# Nanobody design against TonB

The target is the energy transducer TonB from Pseudomonadota.

Target sequence: METDLQGGGGIGIGGGGAGDERRSWYSRMISRQLEDELKRAKRLQGKDYRVVAQIWFGPTGAVSRVQLDKGTGDVELDEALRQEIMQVTLREVLPGDIPQPVRLRVVSR

Starting nanobody, numbered sequentially along the chain: QVQLQESGGGLVQAGGSLRLSCAASGSDLSDYIVTWYRQAPGKQREWVATMLIAGLKPYASSVEGRFTLSRDNAKNTVYLQMNSLKPEDTAVYYCNLATLARSYWGQGTQVTVSS

A model of the two together, with the target as the first chain:
């Protein structure tokens, strides 16, 4: 059986419950890689931030678009965050049934 | 056209092992995200394990430590080694191949674990 992946999971065997743990795993994988890469970004070192970001990934895993929900209140820090996230390429490719944008909390350590 | 065949299911006693195969033709498995799901009668389909393209192999918490994914590129086949089987593992097991745009399903193979 062949299915297209656009438009979410209305087609297939079983209900939507099969995806909850799997999707959570992808979210954690993305968060872990993002956290590691942002921790190394010199422009973000010593800065304090806690934001929610919406992140779009292209077919190669490269970030194609970023939006911060509310920002940090510091326009320069917001732009630095956006620019650093834009440089990320995931080590793994996402399947088409992972909803985009991926919405993640991005927190300084 | 991509075609999938699962095999290796059967009846086994609790504590036993089985190895499931997902063999593909018409495309190279290494270009796909390969996922095993299972579904018991009257229950929702459950994610089991995924082999990602760059090599990560996440497992559902219910099977981690007992199930292992591997691949034989020469046979264009992904395996699911299932050890320490429990009656709760009884289900039809399905292999799914996915890219960003396309997904393919096999017809499934029955695994029955007797107590």

All structures and binding effects described here come from computational prediction, not from measurement at the bench.

## Trial 1: I53L/G55A

Changing I53 and G55 in the binder's CDR2 to leucine and alanine is computed to be unfavorable relative to the starting design, which remains the incumbent. Both original residues make backbone hydrogen bonds to target E92. L53 keeps its bond, but A55 only grazes E92. The binder also shifts, and its L56 loses both its hydrogen bond to E92 and its contact with target W25.

The trial also includes R102T in CDR3, where neither residue makes a lasting contact. Glycine allows backbone angles that alanine resists, so G55A may distort the loop, but no change is tested alone.

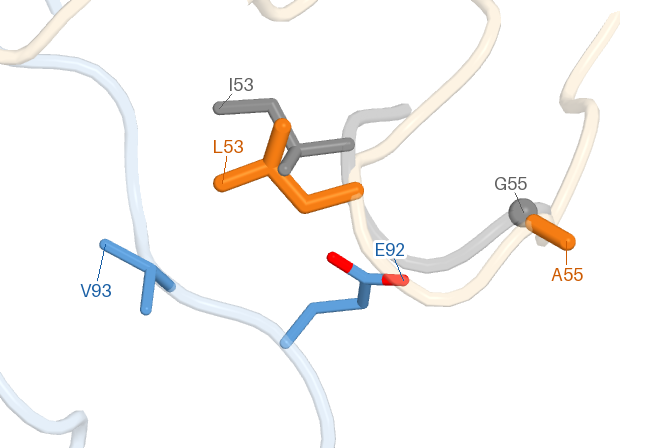
I53L and G55A beside target E92 and V93, with old side chains in gray, new ones in orange and target residues in blue. Only one of the repeated predictions is pictured each time, with dashes for its possible hydrogen bonds; the text follows the consensus of the predictions, so the two can differ.

## Trial 2: L52F

L52F, in CDR2, is predicted to be neutral and is not kept. Phenylalanine lies against the same target residues as leucine: W25, Y26 and E92. Elsewhere, binder L100 gains contact with target G58, while binder Y37 loses contact with target A18. This partly aromatic site appears to accept either hydrophobic side chain, with no clear reward for the ring.

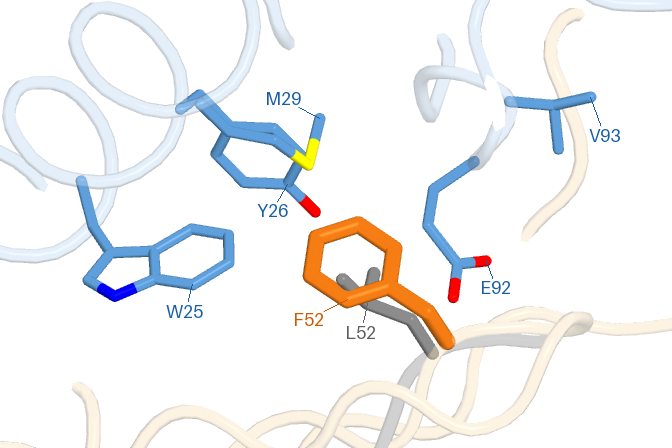
L52F with target W25, Y26, M29, E92 and V93.

## Trial 3: I33L/L52N/Y104D

With I33L/L52N/Y104D, the modelled interaction gets much weaker, and the incumbent stays. The variant cannot be placed reliably on the target, so its contacts are unknown. In the incumbent, I33 of CDR1 rests on target P95, L52 meets target W25, Y26 and E92, and Y104 of CDR3 has no stable contact. A polar asparagine is a plausible poor match for the two aromatic rings, although the other changes could contribute.

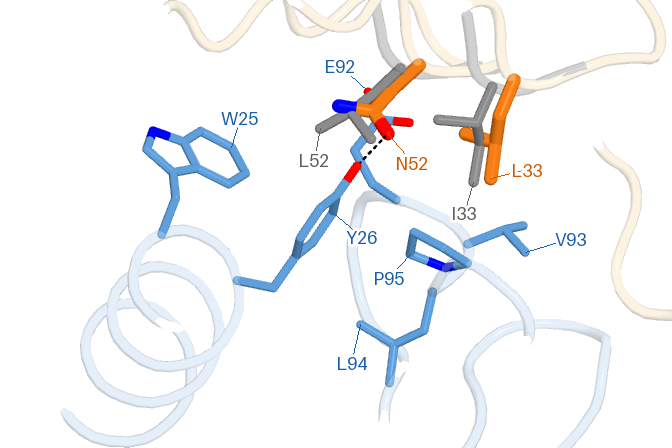
L52N and I33L with target W25, Y26, E92, V93, L94 and P95.

## Trial 4: S103V

The CDR3 change S103V is computed to be favorable, and the variant becomes the incumbent. Neither serine nor valine touches the target consistently, so the contacts do not explain the gain.

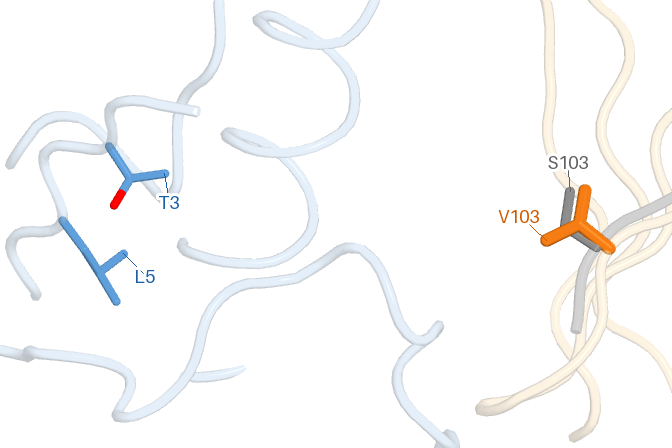
S103V with target T3 and L5.

## Trial 5: P58G

Replacing CDR2 residue P58 with glycine is predicted to be neutral, and proline is retained. Proline sits against target W25, which glycine hardly reaches. The binder shifts, and its W47 and T50 come into contact with W25 instead. These neighbors may make up for the missing proline ring.

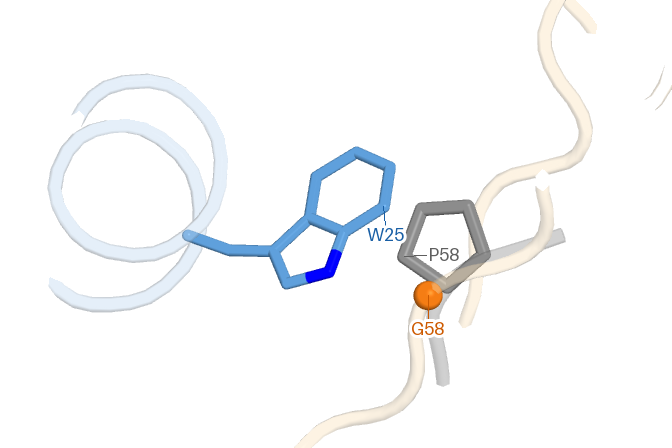
P58G next to target W25.

## Trial 6: A54L

A54L is predicted to be strongly deleterious and is discarded. In the incumbent's CDR2, A54 lies against target E92 and makes a backbone hydrogen bond to it. The leucine variant yields no dependable binding geometry. One possible reason is that a larger side chain disturbs the close fit of the loop around E92.

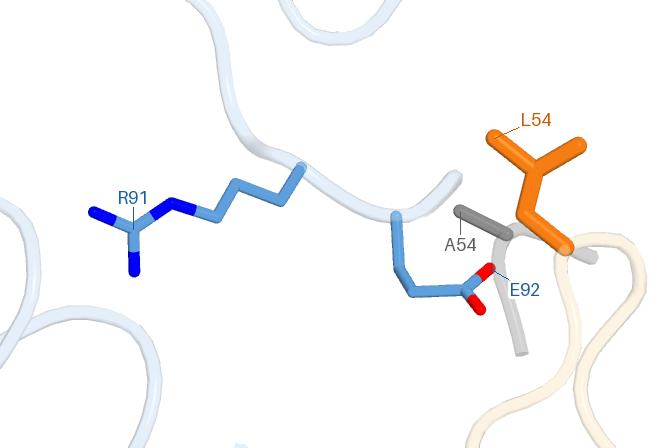
A54L near target R91 and E92.

## Trial 7: P58F

The modelled interaction gets much weaker with P58F, so the incumbent stands. Phenylalanine keeps proline's contact with target W25 and also reaches target M29, and binder W47 gains contact with W25. However, binder L52 and L56 both lose W25, and binder G55 loses its backbone hydrogen bond to target E92. The large ring seems to take its place on the target helix at the expense of the rest of CDR2.

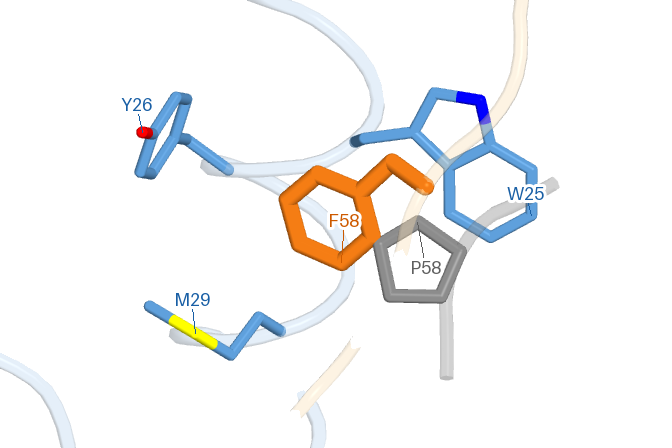
P58F with target W25, Y26 and M29.

## Trial 8: P58M

P58M is computed to be highly unfavorable and is not adopted. Where proline rests on target W25, methionine leaves the binder without a trustworthy placement. Together with the glycine and phenylalanine results, this suggests that the position tolerates losing bulk better than gaining it, even when the added side chain is flexible.

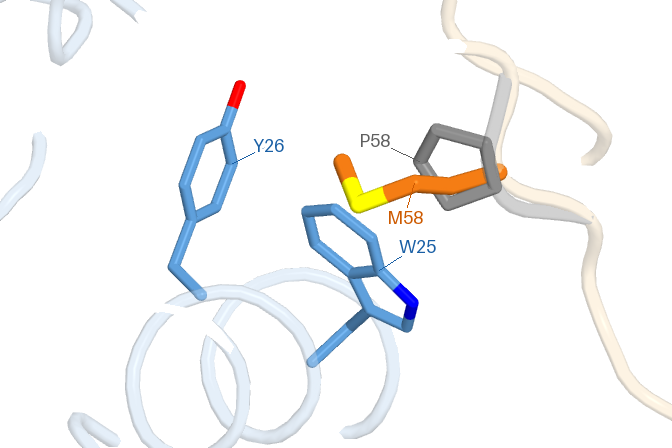
P58M, with the variant laid onto the earlier design's pose, beside target W25 and Y26.

## Trial 9: I33S/Y59I/T99S

The combination I33S/Y59I/T99S is predicted to be severely deleterious, leaving the incumbent in place. Before the changes, binder I33 contacts target P95, Y59 of CDR2 brushes target E21, and T99 of CDR3 lightly touches target P95 and G96. Afterwards, the prediction settles on no reliable complex. Both serines remove nonpolar surface near P95, which may matter, but their effects cannot be separated from each other or from Y59I.

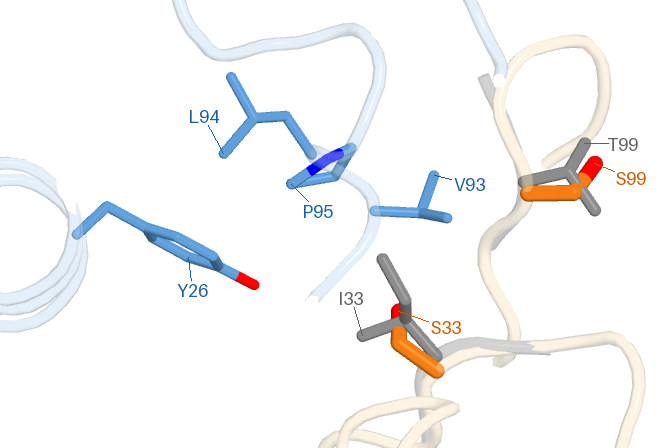
I33S and T99S, with the variant laid onto the earlier design's pose, near target Y26, V93, L94 and P95.

## Trial 10: L56F

For L56F in CDR2, the modelled interaction becomes far weaker, and the change is dropped. Leucine links two parts of the site, touching W25 and M29 on the target helix while also contacting target E92 and making a backbone hydrogen bond to it. The phenylalanine variant has no convincing pose. Both residues are hydrophobic, so size or shape is the likelier problem.

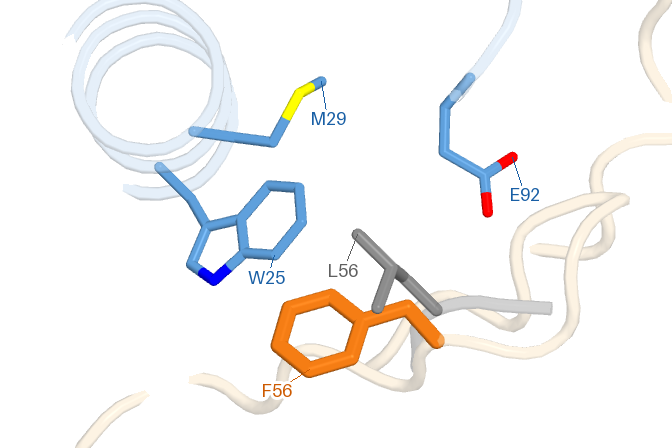
L56F with target W25, M29 and E92.

## Trial 11: A54Q

A54Q is computed to be unfavorable, and alanine stays. Glutamine preserves both the contact with target E92 and the backbone hydrogen bond, but binder L56 loses touch with target M29. The longer side chain adds no new partner and may nudge the loop out of its preferred position.

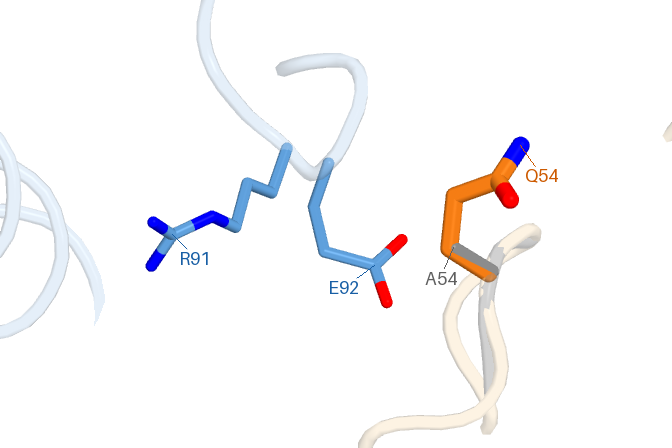
A54Q, with the old binder laid onto the new pose, near target R91 and E92.

## Trial 12: L100F

L100F in CDR3 is predicted to be beneficial and joins S103V in a new incumbent. Leucine contacts only target P59. Phenylalanine covers target F57, G58 and P59, and forms a hydrogen bond between its backbone and that of target G96. A broad, flat ring probably suits this aromatic and proline surface, and seating it there may bring the two backbones together.

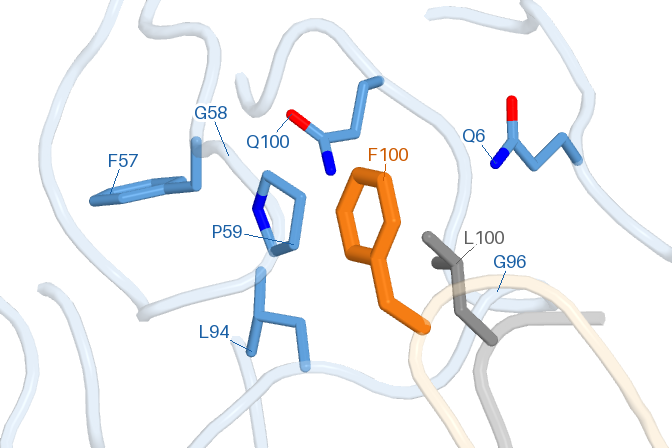
L100F with target Q6, F57, G58, P59, L94, G96 and Q100.

## Trial 13: A54L

Made in the incumbent that carries F100, A54L is computed to be unfavorable and is not kept. This time the complex can be placed, and leucine retains alanine's contact and backbone hydrogen bond with target E92. The losses fall on its neighbors: binder G55 and L56 give up their hydrogen bonds to E92, and L56 leaves target M29. As with glutamine, extra bulk at 54 appears to unsettle the adjoining loop.

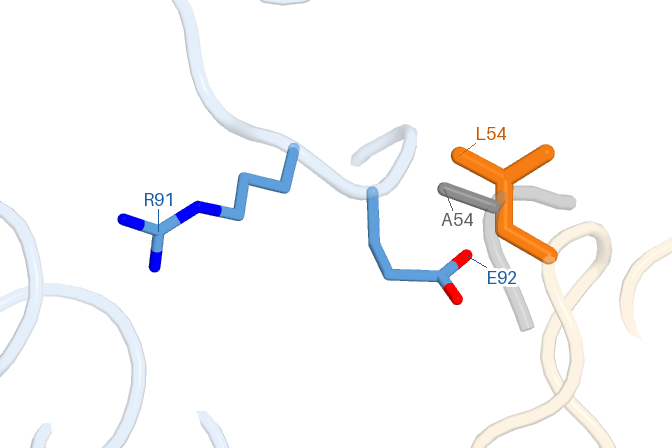
A54L in the F100 background, beside target R91 and E92.

## Trial 14: P58I

P58I weakens the modelled interaction, so the incumbent is unchanged. Isoleucine touches target W25 as proline does, but binder I53 and A54 lose their backbone hydrogen bonds to target E92, and A54 no longer lies against it. As with phenylalanine, a bulkier residue at 58 seems to keep its own contact while displacing other parts of CDR2.

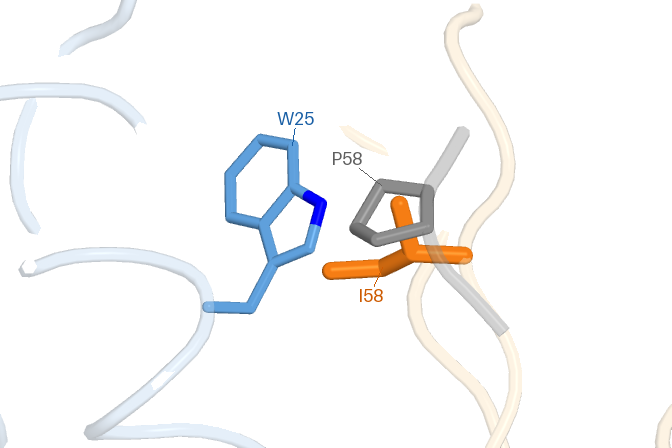
P58I against target W25.

## Trial 15: I53R/K57I/V103S

Together, I53R/K57I/V103S are predicted to be beneficial, and all three pass into the new incumbent. In CDR2, R53 keeps isoleucine's backbone hydrogen bond to target E92 and adds a contact with target V93. Binder I33 now reaches V93 as well. Positions 57 and 103 have no persistent target contact before or after, and V103S restores the starting serine.

The long aliphatic stem of arginine can lie along a nonpolar residue such as valine, which may account for the gain. No variant isolates I53R, however, so the result belongs to the combination.

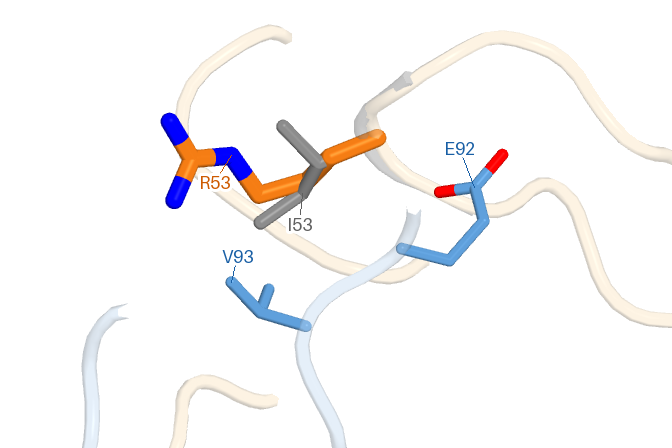
I53R with target E92 and V93.

## Trial 16: L52R

L52R is computed to be strongly unfavorable, and the incumbent is retained. Leucine contacts target W25, Y26 and E92, whereas the arginine variant gives no credible arrangement of the complex. Although E92 offers an opposite charge, the site probably needs a nonpolar side chain. That reading fits the neutral result for phenylalanine and the large loss in the variant containing asparagine.

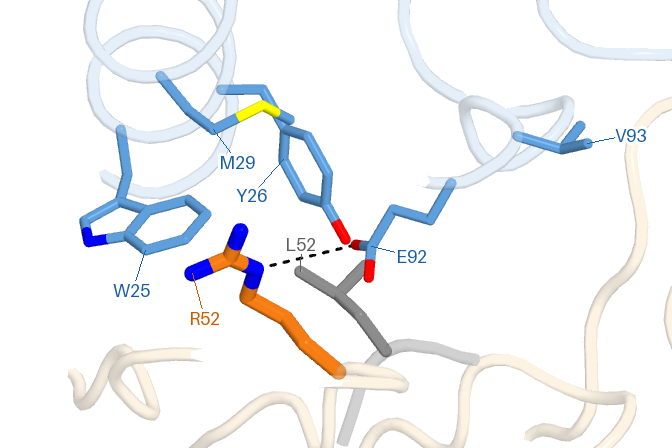
L52R with target W25, Y26, M29, E92 and V93.

## Final design

The best design overall is the one from trial 15, which differs from the start by I53R/K57I/L100F. Its modelled interaction is much stronger than that of the starting nanobody, and its interface is predicted with confidence.

Final sequence: QVQLQESGGGLVQAGGSLRLSCAASGSDLSDYIVTWYRQAPGKQREWVATMLRAGLIPYASSVEGRFTLSRDNAKNTVYLQMNSLKPEDTAVYYCNLATFARSYWGQGTQVTVSS

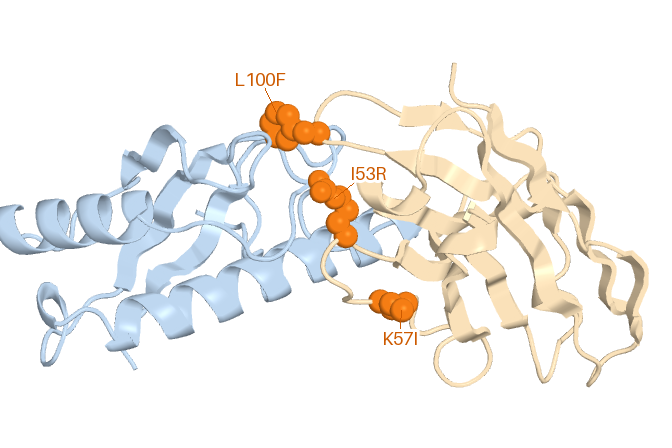
The whole final complex, with the target in pale blue, the binder in pale orange and the side chains that differ from the start as orange spheres.

## What TonB wants from a binder

The predictions favor a CDR2 that spans the target's W25/Y26/M29 helix face and its E92 loop, with binder residues 53 to 56 making backbone hydrogen bonds to E92. Within that loop, they favor leucine or phenylalanine at 52, a small alanine at 54 and leucine at 56. Position 58 does best with proline or glycine. Glycine at 55 and arginine at 53 belong to the best design, though changes at both positions are only tested in combination.

Outside CDR2, the clearest predicted gain comes from phenylalanine at binder position 100, against target F57, G58 and P59. In the final model, binder T99 and F100 both hydrogen bond to the backbone of target G96, and binder I33 covers target V93 and P95. Framework residues Y37, W47 and S61 hold target E21 and R22, but no trial changes them.

The predictions disfavor arginine, and possibly other polar residues, at binder position 52, along with larger side chains at 54, 56 and 58. Keeping or gaining a contact at one position is not enough when the change loosens the rest of CDR2 from target W25, M29 or E92.